# Fitting a nanobody to a fungal BolA-like protein

This site on a fungal BolA-like protein posed a mixed chemical problem. Strands offered backbone hydrogen bonds, while lysines and histidines sat among hydrophobic side chains. A nanobody had to bury the greasy parts without stranding the polar ones.

The target sequence: MLARLRPRSLRFYSTPSPPSGLSNNERALYQKLAKRFSPTALNVQDVSGGCGDFYAIVIASDEFKGLSKIKQHKLVNSALAEEIKSMHGLQLQTMLPGGK

The starting nanobody: EVQLLESGGGEVQPGGSLRLSCAASGFTFSSYTMSWYRQAPGKQREWVSTINIDGTTYYAESVKGRFTISRDNAKNTLYLQMSSLRAEDTAVYYCAAGRDFWFLGRATLESFMDYWGQGTLVTVKP

Computed backbone of the complex, before any changes:
Amino acid sequence: MLARLRPRSLRFYSTPSPPSGLSNNERALYQKLAKRFSPTALNVQDVSGGCGDFYAIVIASDEFKGLSKIKQHKLVNSALAEEIKSMHGLQLQTMLPGGK
Amino acid sequence: EVQLLESGGGEVQPGGSLRLSCAASGFTFSSYTMSWYRQAPGKQREWVSTINIDGTTYYAESVKGRFTISRDNAKNTLYLQMSSLRAEDTAVYYCAAGRDFWFLGRATLESFMDYWGQGTLVTVKP
């Protein structure tokens, strides 16, 4: 019986260096988002036990200013259009720098 | 306080139709992906249909062409229009809400649903 999977605590790292311990798929997503959004906070986690089926992403960026939440999410989904083809689901939290 | 309150269940003849509603309160409805699940007695709960934040819809193969999911963000209400009902559709139907979740159409985990309703019973008589 599988327990519910949720991301653990956020880790904030300076862009462009991804944190150590990311899988190849997590690293690829992290690097792509870091380049596209220049985020002040970014976390990427495979929450499917390494299968690449489900991801949880937290991202803070000035690119989200003036956009509704759905538009912010669509920017991220668009940036990950190729990677989303192999995912079953994505939990996505977008915010402005400073956590708004 | 978060609430999801299903209604519209009842008894129906095979081939009949029902419309289920799920009234939501206590959260920003438009920011949640909404799903219907169902559970027949003695069986595991199964996914029925999902409508994403942007209105994109997905259906389990067993209900495609017969069920229609929709949402009214102004009324904070999720709907499931069921038609061509069969005995195998008999179950308790549950409304579920997932914060910041995007369903992408291949499989789902119930653990991404933060809130669940109490359920409404649909019985398709033989």
């Amino acid at each position: 019986m599988l327990a519910r999977l949720r991301p653990r605590s956020l880790r904030f790292y300076s862009t462009p260096s991804p944190p150590s311990g990311l899988s190849n798929n997590e690293r690829a997503l992290y690097q792509k988002l870091a380049k596209r959004f220049s985020p002040t906070a970014l976390n990427v986690q495979d929450v499917s036990g390494g299968c690449g089926d489900f991801y949880a992403i937290v991202i803070a960026s000035d690119e989200f200013k003036g956009l509704s939440k759905i538009k912010q999410h669509k920017l991220v989904n668009s940036a990950l259009a190729e990677e989303i083809k192999s995912m079953h689901g994505l939990q996505l939290q977008t915010m402005l720098p400073g956590g708004k | 306080e978060v609430q999801l309150l299903e209604s519209g269940g009842g008894e129906v003849q095979p081939g009949g139709s029902l419309r289920l509603s799920c009234a939501a309160s206590g959260f920003t409805f438009s920011s949640y992906t909404m799903s219907w699940y169902r559970q027949a007695p003695g069986k595991q709960r199964e996914w029925v249909s999902t409508i994403n934040i942007d209105g994109t819809t997905y259906y389990a193969e067993s209900v495609k062409g017969r069920f229609t999911i929709s949402r009214d963000n102004a009324k904070n209400t999720l709907y499931l229009q069921m038609s061509s009902l069969r005995a195998e559709d008999t179950a308790v139907y549950y409304c579920a809400a997932g914060r910041d979740f995007w369903f992408l159409g291949r499989a789902t985990l119930e653990s991404f649903m933060d809130y669940w309703g109490q359920g409404t019973l649909v019985t398709v008589k033989p």

All structures and binding effects here were computed, and none was measured. Each variant was compared with its parent, the best design up to that point. Numbering runs sequentially along each chain, not by an antibody scheme.

## 1. F112->A

After F112->A, the predicted interface was less stable. In the binder's CDR3 loop, F112 had rested against target V47, F54 and Q91. The variant could not be placed reliably, but a methyl group probably could not span that patch.

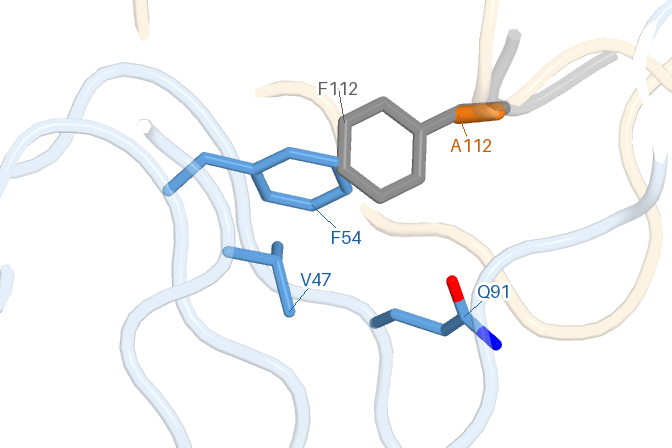
F112->A, with the old side chain gray, the new one orange, and target V47, F54 and Q91 blue. Dashes in these pictures mark polar contacts in a single prediction; the description keeps to bonds found in a majority of the models.

## 2. D54->M

Carrying D54->M, the binder was predicted to interact far more weakly than the parent. This CDR2 aspartate had touched target I70 and formed a salt bridge with K74. No dependable pose emerged, and the lost charge pairing was the likely cause.

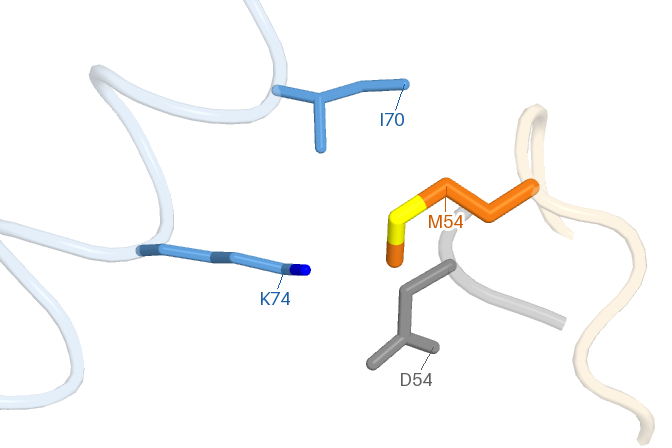
D54->M beside target I70 and K74.

## 3. L109->F

With L109->F applied, predicted binding was reduced. The CDR3 leucine had leaned on target F54. A larger, rigid ring may have fitted poorly there, although the variant's placement was too uncertain to tell.

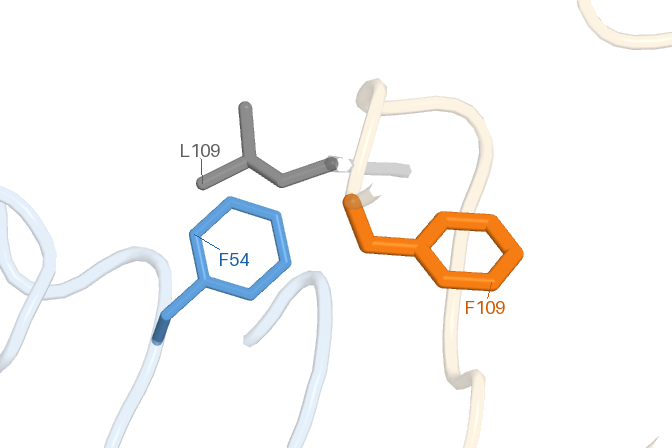
L109->F beside target F54.

## 4. I53->A

With I53->A, the binder ranked below the parent in predicted binding. In CDR2, I53 had met I70 on a target helix. Shortening it presumably sacrificed that hydrophobic contact, though the new arrangement remained unresolved.

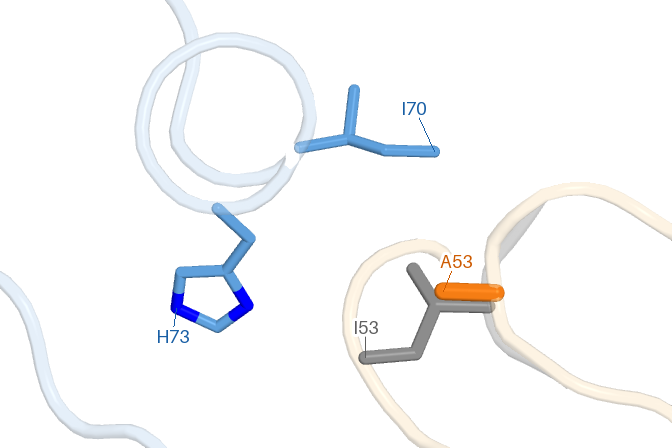
I53->A near target I70 and H73.

## 5. F103->I

The modelled interface after F103->I was less stable. This CDR3 ring had only grazed target H88, and the variant had no trustworthy pose, so the contacts did not explain the loss.

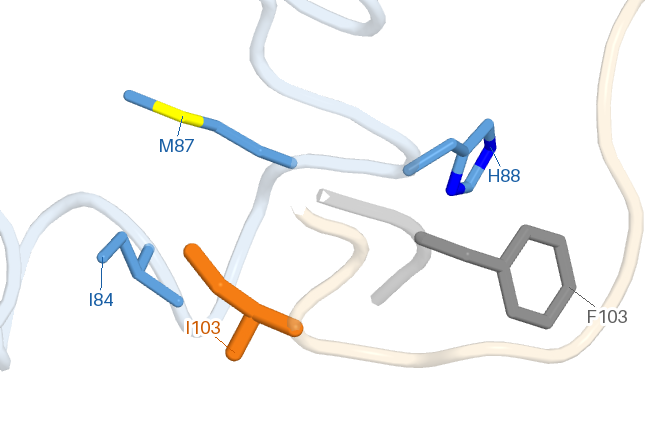
F103->I, laid onto the parent's pose, near target I84, M87 and H88.

## 6. W102->F

Carrying W102->F, the binder formed a far weaker predicted interaction. The CDR3 tryptophan had lain against target H73 and hydrogen-bonded to it, while its backbone paired with target L90. Phenylalanine, which gave no reliable pose, is smaller and lacks the ring NH, and either difference could have mattered.

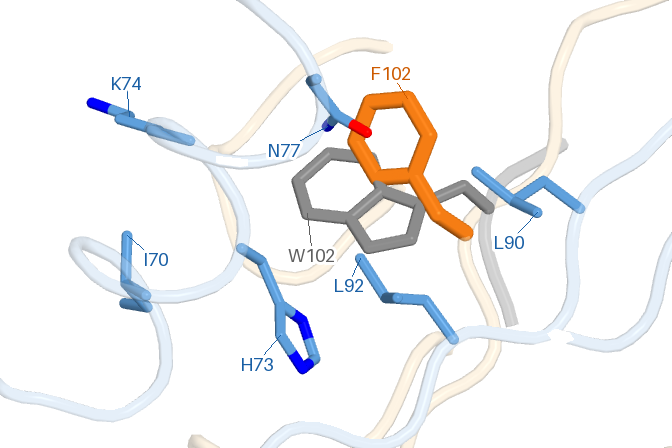
W102->F among target I70, H73, K74, N77, L90 and L92.

## 7. L104->F

With L104->F applied, predicted binding was greatly enhanced, and this variant became the parent. The CDR3 leucine had contacted target I84, M87, H88 and G89, with a backbone hydrogen bond to H88. Phenylalanine kept all of these and also reached target L90, suggesting that it filled the hydrophobic space better. The gain came despite binder R99 approaching the like-charged target K69.

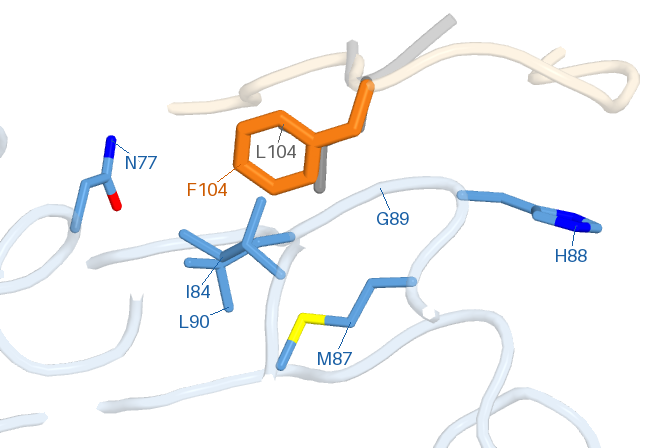
L104->F among target N77, I84, M87, H88, G89 and L90.

## 8. W102->Q

With W102->Q, the binder was predicted to rank far below its new parent. Glutamine can donate a hydrogen bond, as tryptophan had at target H73, but offers no broad ring. The complex could not be modelled with confidence, and a donor alone was apparently insufficient.

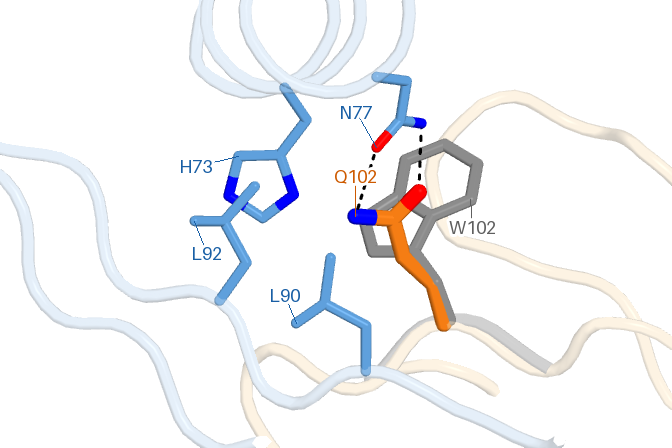
W102->Q near target H73, N77, L90 and L92.

## 9. G105->N

After G105->N, the computed interface was less stable. Where the CDR3 glycine had only brushed target H88, asparagine settled against it and made a backbone hydrogen bond. Meanwhile, binder R106 lost its bond to the target's K85 backbone. The added contacts may have come at the price of loop strain.

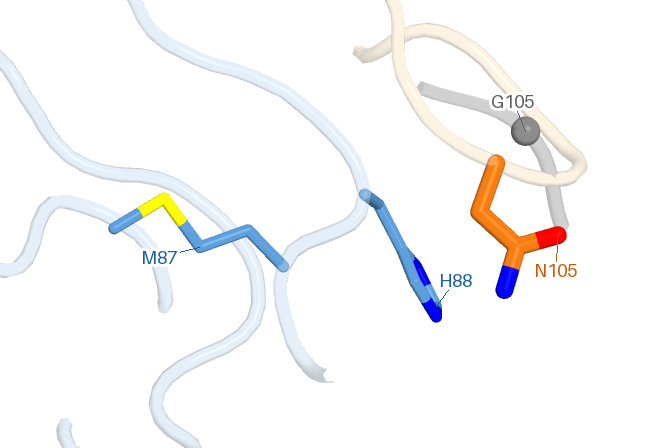
G105->N beside target M87 and H88.

## 10. F104->M

Carrying F104->M, the binder was expected to hold the target far more weakly. The ring's contacts, from target I84 to L90, gave way to an uncertain pose. Methionine is hydrophobic too, so the flat, rigid shape probably mattered.

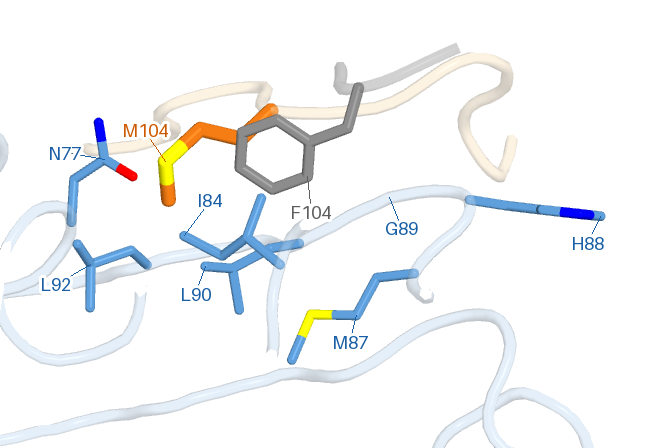
F104->M among target residues including I84, M87, H88 and L90.

## 11. W102->I

With W102->I applied, computed binding was sharply reduced. Isoleucine could supply neither tryptophan's broad face nor its side-chain hydrogen bond to target H73, and no convincing placement emerged. Hydrophobicity alone seemed inadequate.

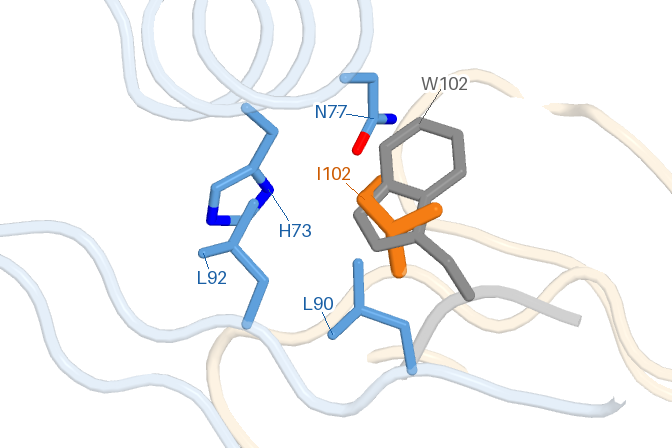
W102->I near target H73, N77, L90 and L92.

## 12. G105->A

With G105->A, the binder fell below the parent in predicted binding. Like asparagine, alanine gained packing and a backbone hydrogen bond with target H88, while binder R106 released target K85. Since even a methyl group was costly, the loop may have needed glycine's backbone freedom.

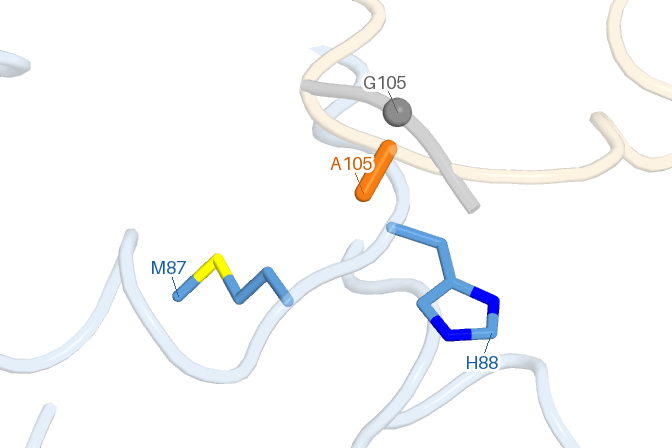
G105->A beside target M87 and H88.

## 13. F103->V

The predicted interface after F103->V was about as stable as before, and the parent was retained. Valine, like phenylalanine, merely skimmed target H88 and G89. Binder F104 lost its packing against H88 and binder R106 its bond to target K85, so neither contact appeared essential.

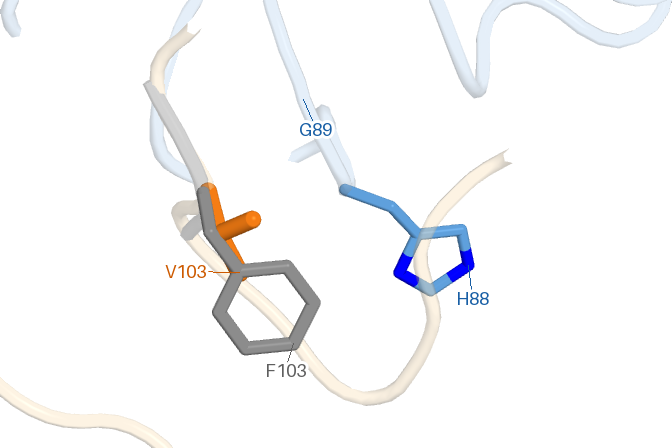
F103->V beside target H88 and G89.

## 14. F104->I

Carrying F104->I, the binder made a far weaker modelled interaction than the parent. Its position on the target was unclear. Isoleucine branches close to the backbone and probably could not reproduce the ring's reach across target I84, M87 and L90.

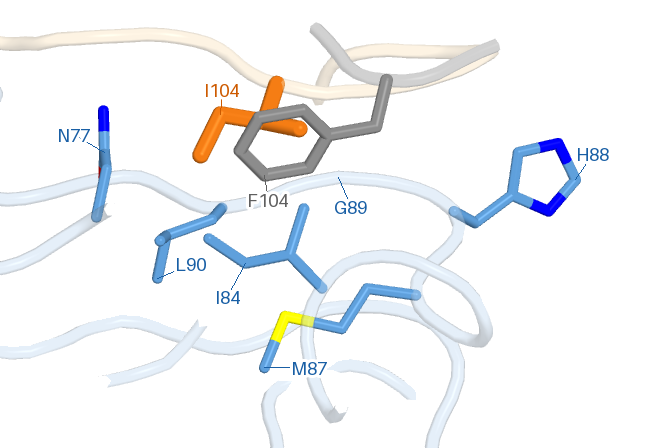
F104->I among target N77, I84, M87, H88, G89 and L90.

## 15. R106->G

With R106->G applied, predicted binding was enhanced, and the mutation joined L104->F in the parent. The CDR3 arginine had bonded to the target backbone at K85 and M87 and rested against S86 and H88, whereas glycine hardly reached H88. Binder F101 and A107 also lost contact with target Q91 and H88, respectively. However, binder G105 gained a backbone hydrogen bond to H88, so perhaps a more flexible loop settled more comfortably.

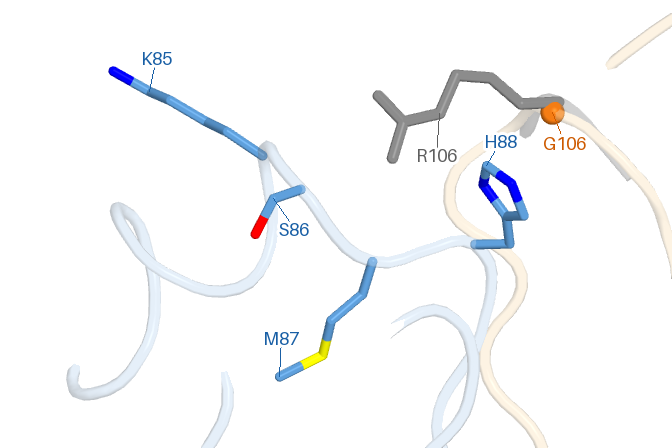
R106->G near target K85, S86, M87 and H88.

## 16. F103->T

With F103->T, the binder ranked far below the parent in computed binding. Phenylalanine had scarcely met the target, but threonine hydrogen-bonded to its Q91 and its L90 backbone, and the pose shifted. Despite other new contacts, binder D54 lost its packing against target K74, D100 its backbone bond with target L92, and W102 its hydrogen bond to target H73. The new polar bonds seemingly drew the binder away from more valuable ones.

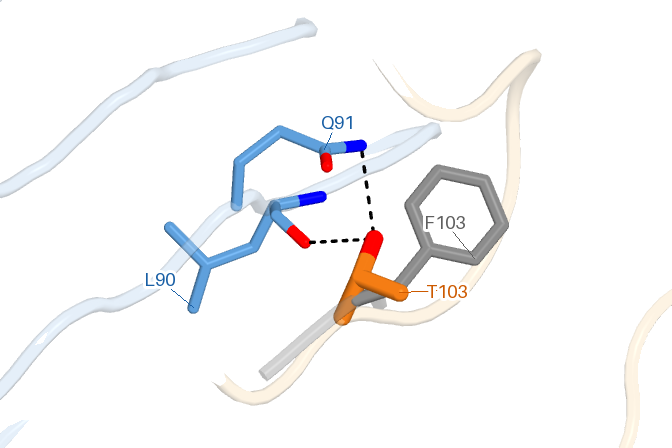
F103->T near target L90 and Q91, with the parent laid onto the new pose.

## 17. F101->Y

After F101->Y, the predicted interface was more stable, and this variant became the parent. The CDR3 phenylalanine had touched target F54, G89 and L90, while tyrosine kept only G89. Elsewhere, binder A107 regained target H88 and binder F112 reached target L90. The benefit may have been indirect, since the contacts showed no role for the hydroxyl.

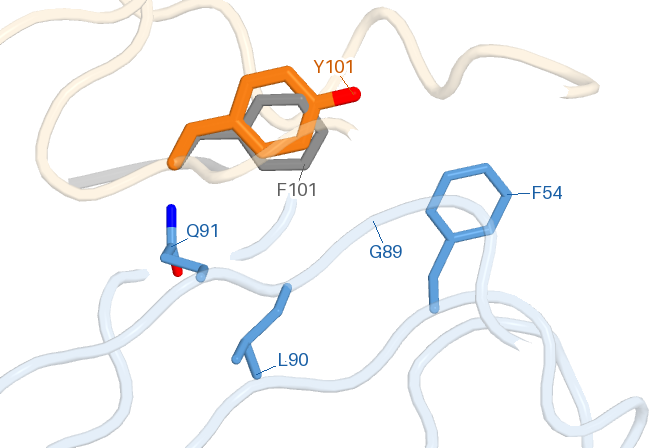
F101->Y near target F54, G89, L90 and Q91.

## 18. Y101->T

Carrying Y101->T, the binder formed a weaker predicted interaction than the parent. Threonine gave up target G89 and only brushed L90 and Q91, while binder W102 lost contact with target I70. An aromatic ring here probably helped to position its neighbour.

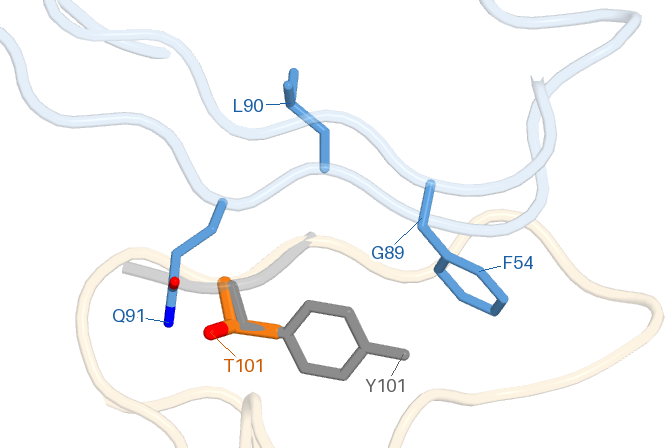
Y101->T near target F54, G89, L90 and Q91.

## What the predictions favored

The best design carried F101->Y, L104->F and R106->G. It had a confidently modelled interface and was predicted to bind far better than the start.

Its sequence: EVQLLESGGGEVQPGGSLRLSCAASGFTFSSYTMSWYRQAPGKQREWVSTINIDGTTYYAESVKGRFTISRDNAKNTLYLQMSSLRAEDTAVYYCAAGRDYWFFGGATLESFMDYWGQGTLVTVKP

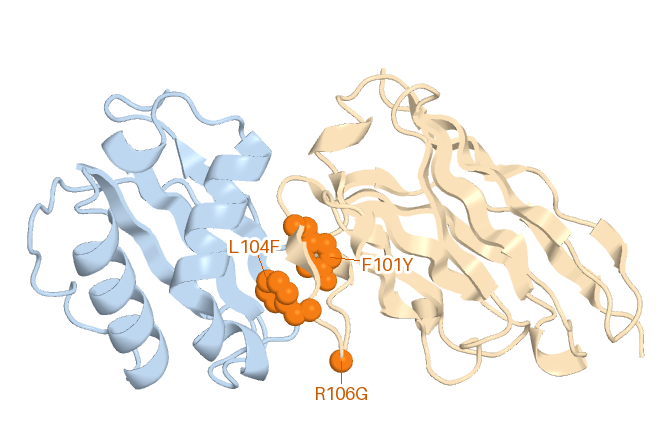
The final complex, with the target pale blue, the binder pale orange, and the side chains that differ from the start as orange spheres.

The predictions favored a CDR3 whose backbone paired with target H88, L90 and L92, anchored by tryptophan at 102 against target H73 and phenylalanine at 104 against target I84, M87 and L90. Aspartates at binder positions 54 and 100 met target K74 and K69, although only the first was varied. Binder I53 supplied hydrophobic support at target I70, as L109 and F112 did around target F54. Within the loop, tyrosine was preferred at 101 and glycine at 105 and 106.

The predictions argued against replacing either aromatic anchor, removing the charge at 54, trimming 53, 101 or 112, enlarging 109, or adding a side chain at 105. Position 103 tolerated valine but, in other parents, did worse with isoleucine and far worse with threonine. Overall, they favored keeping the anchors well seated over simply adding contacts.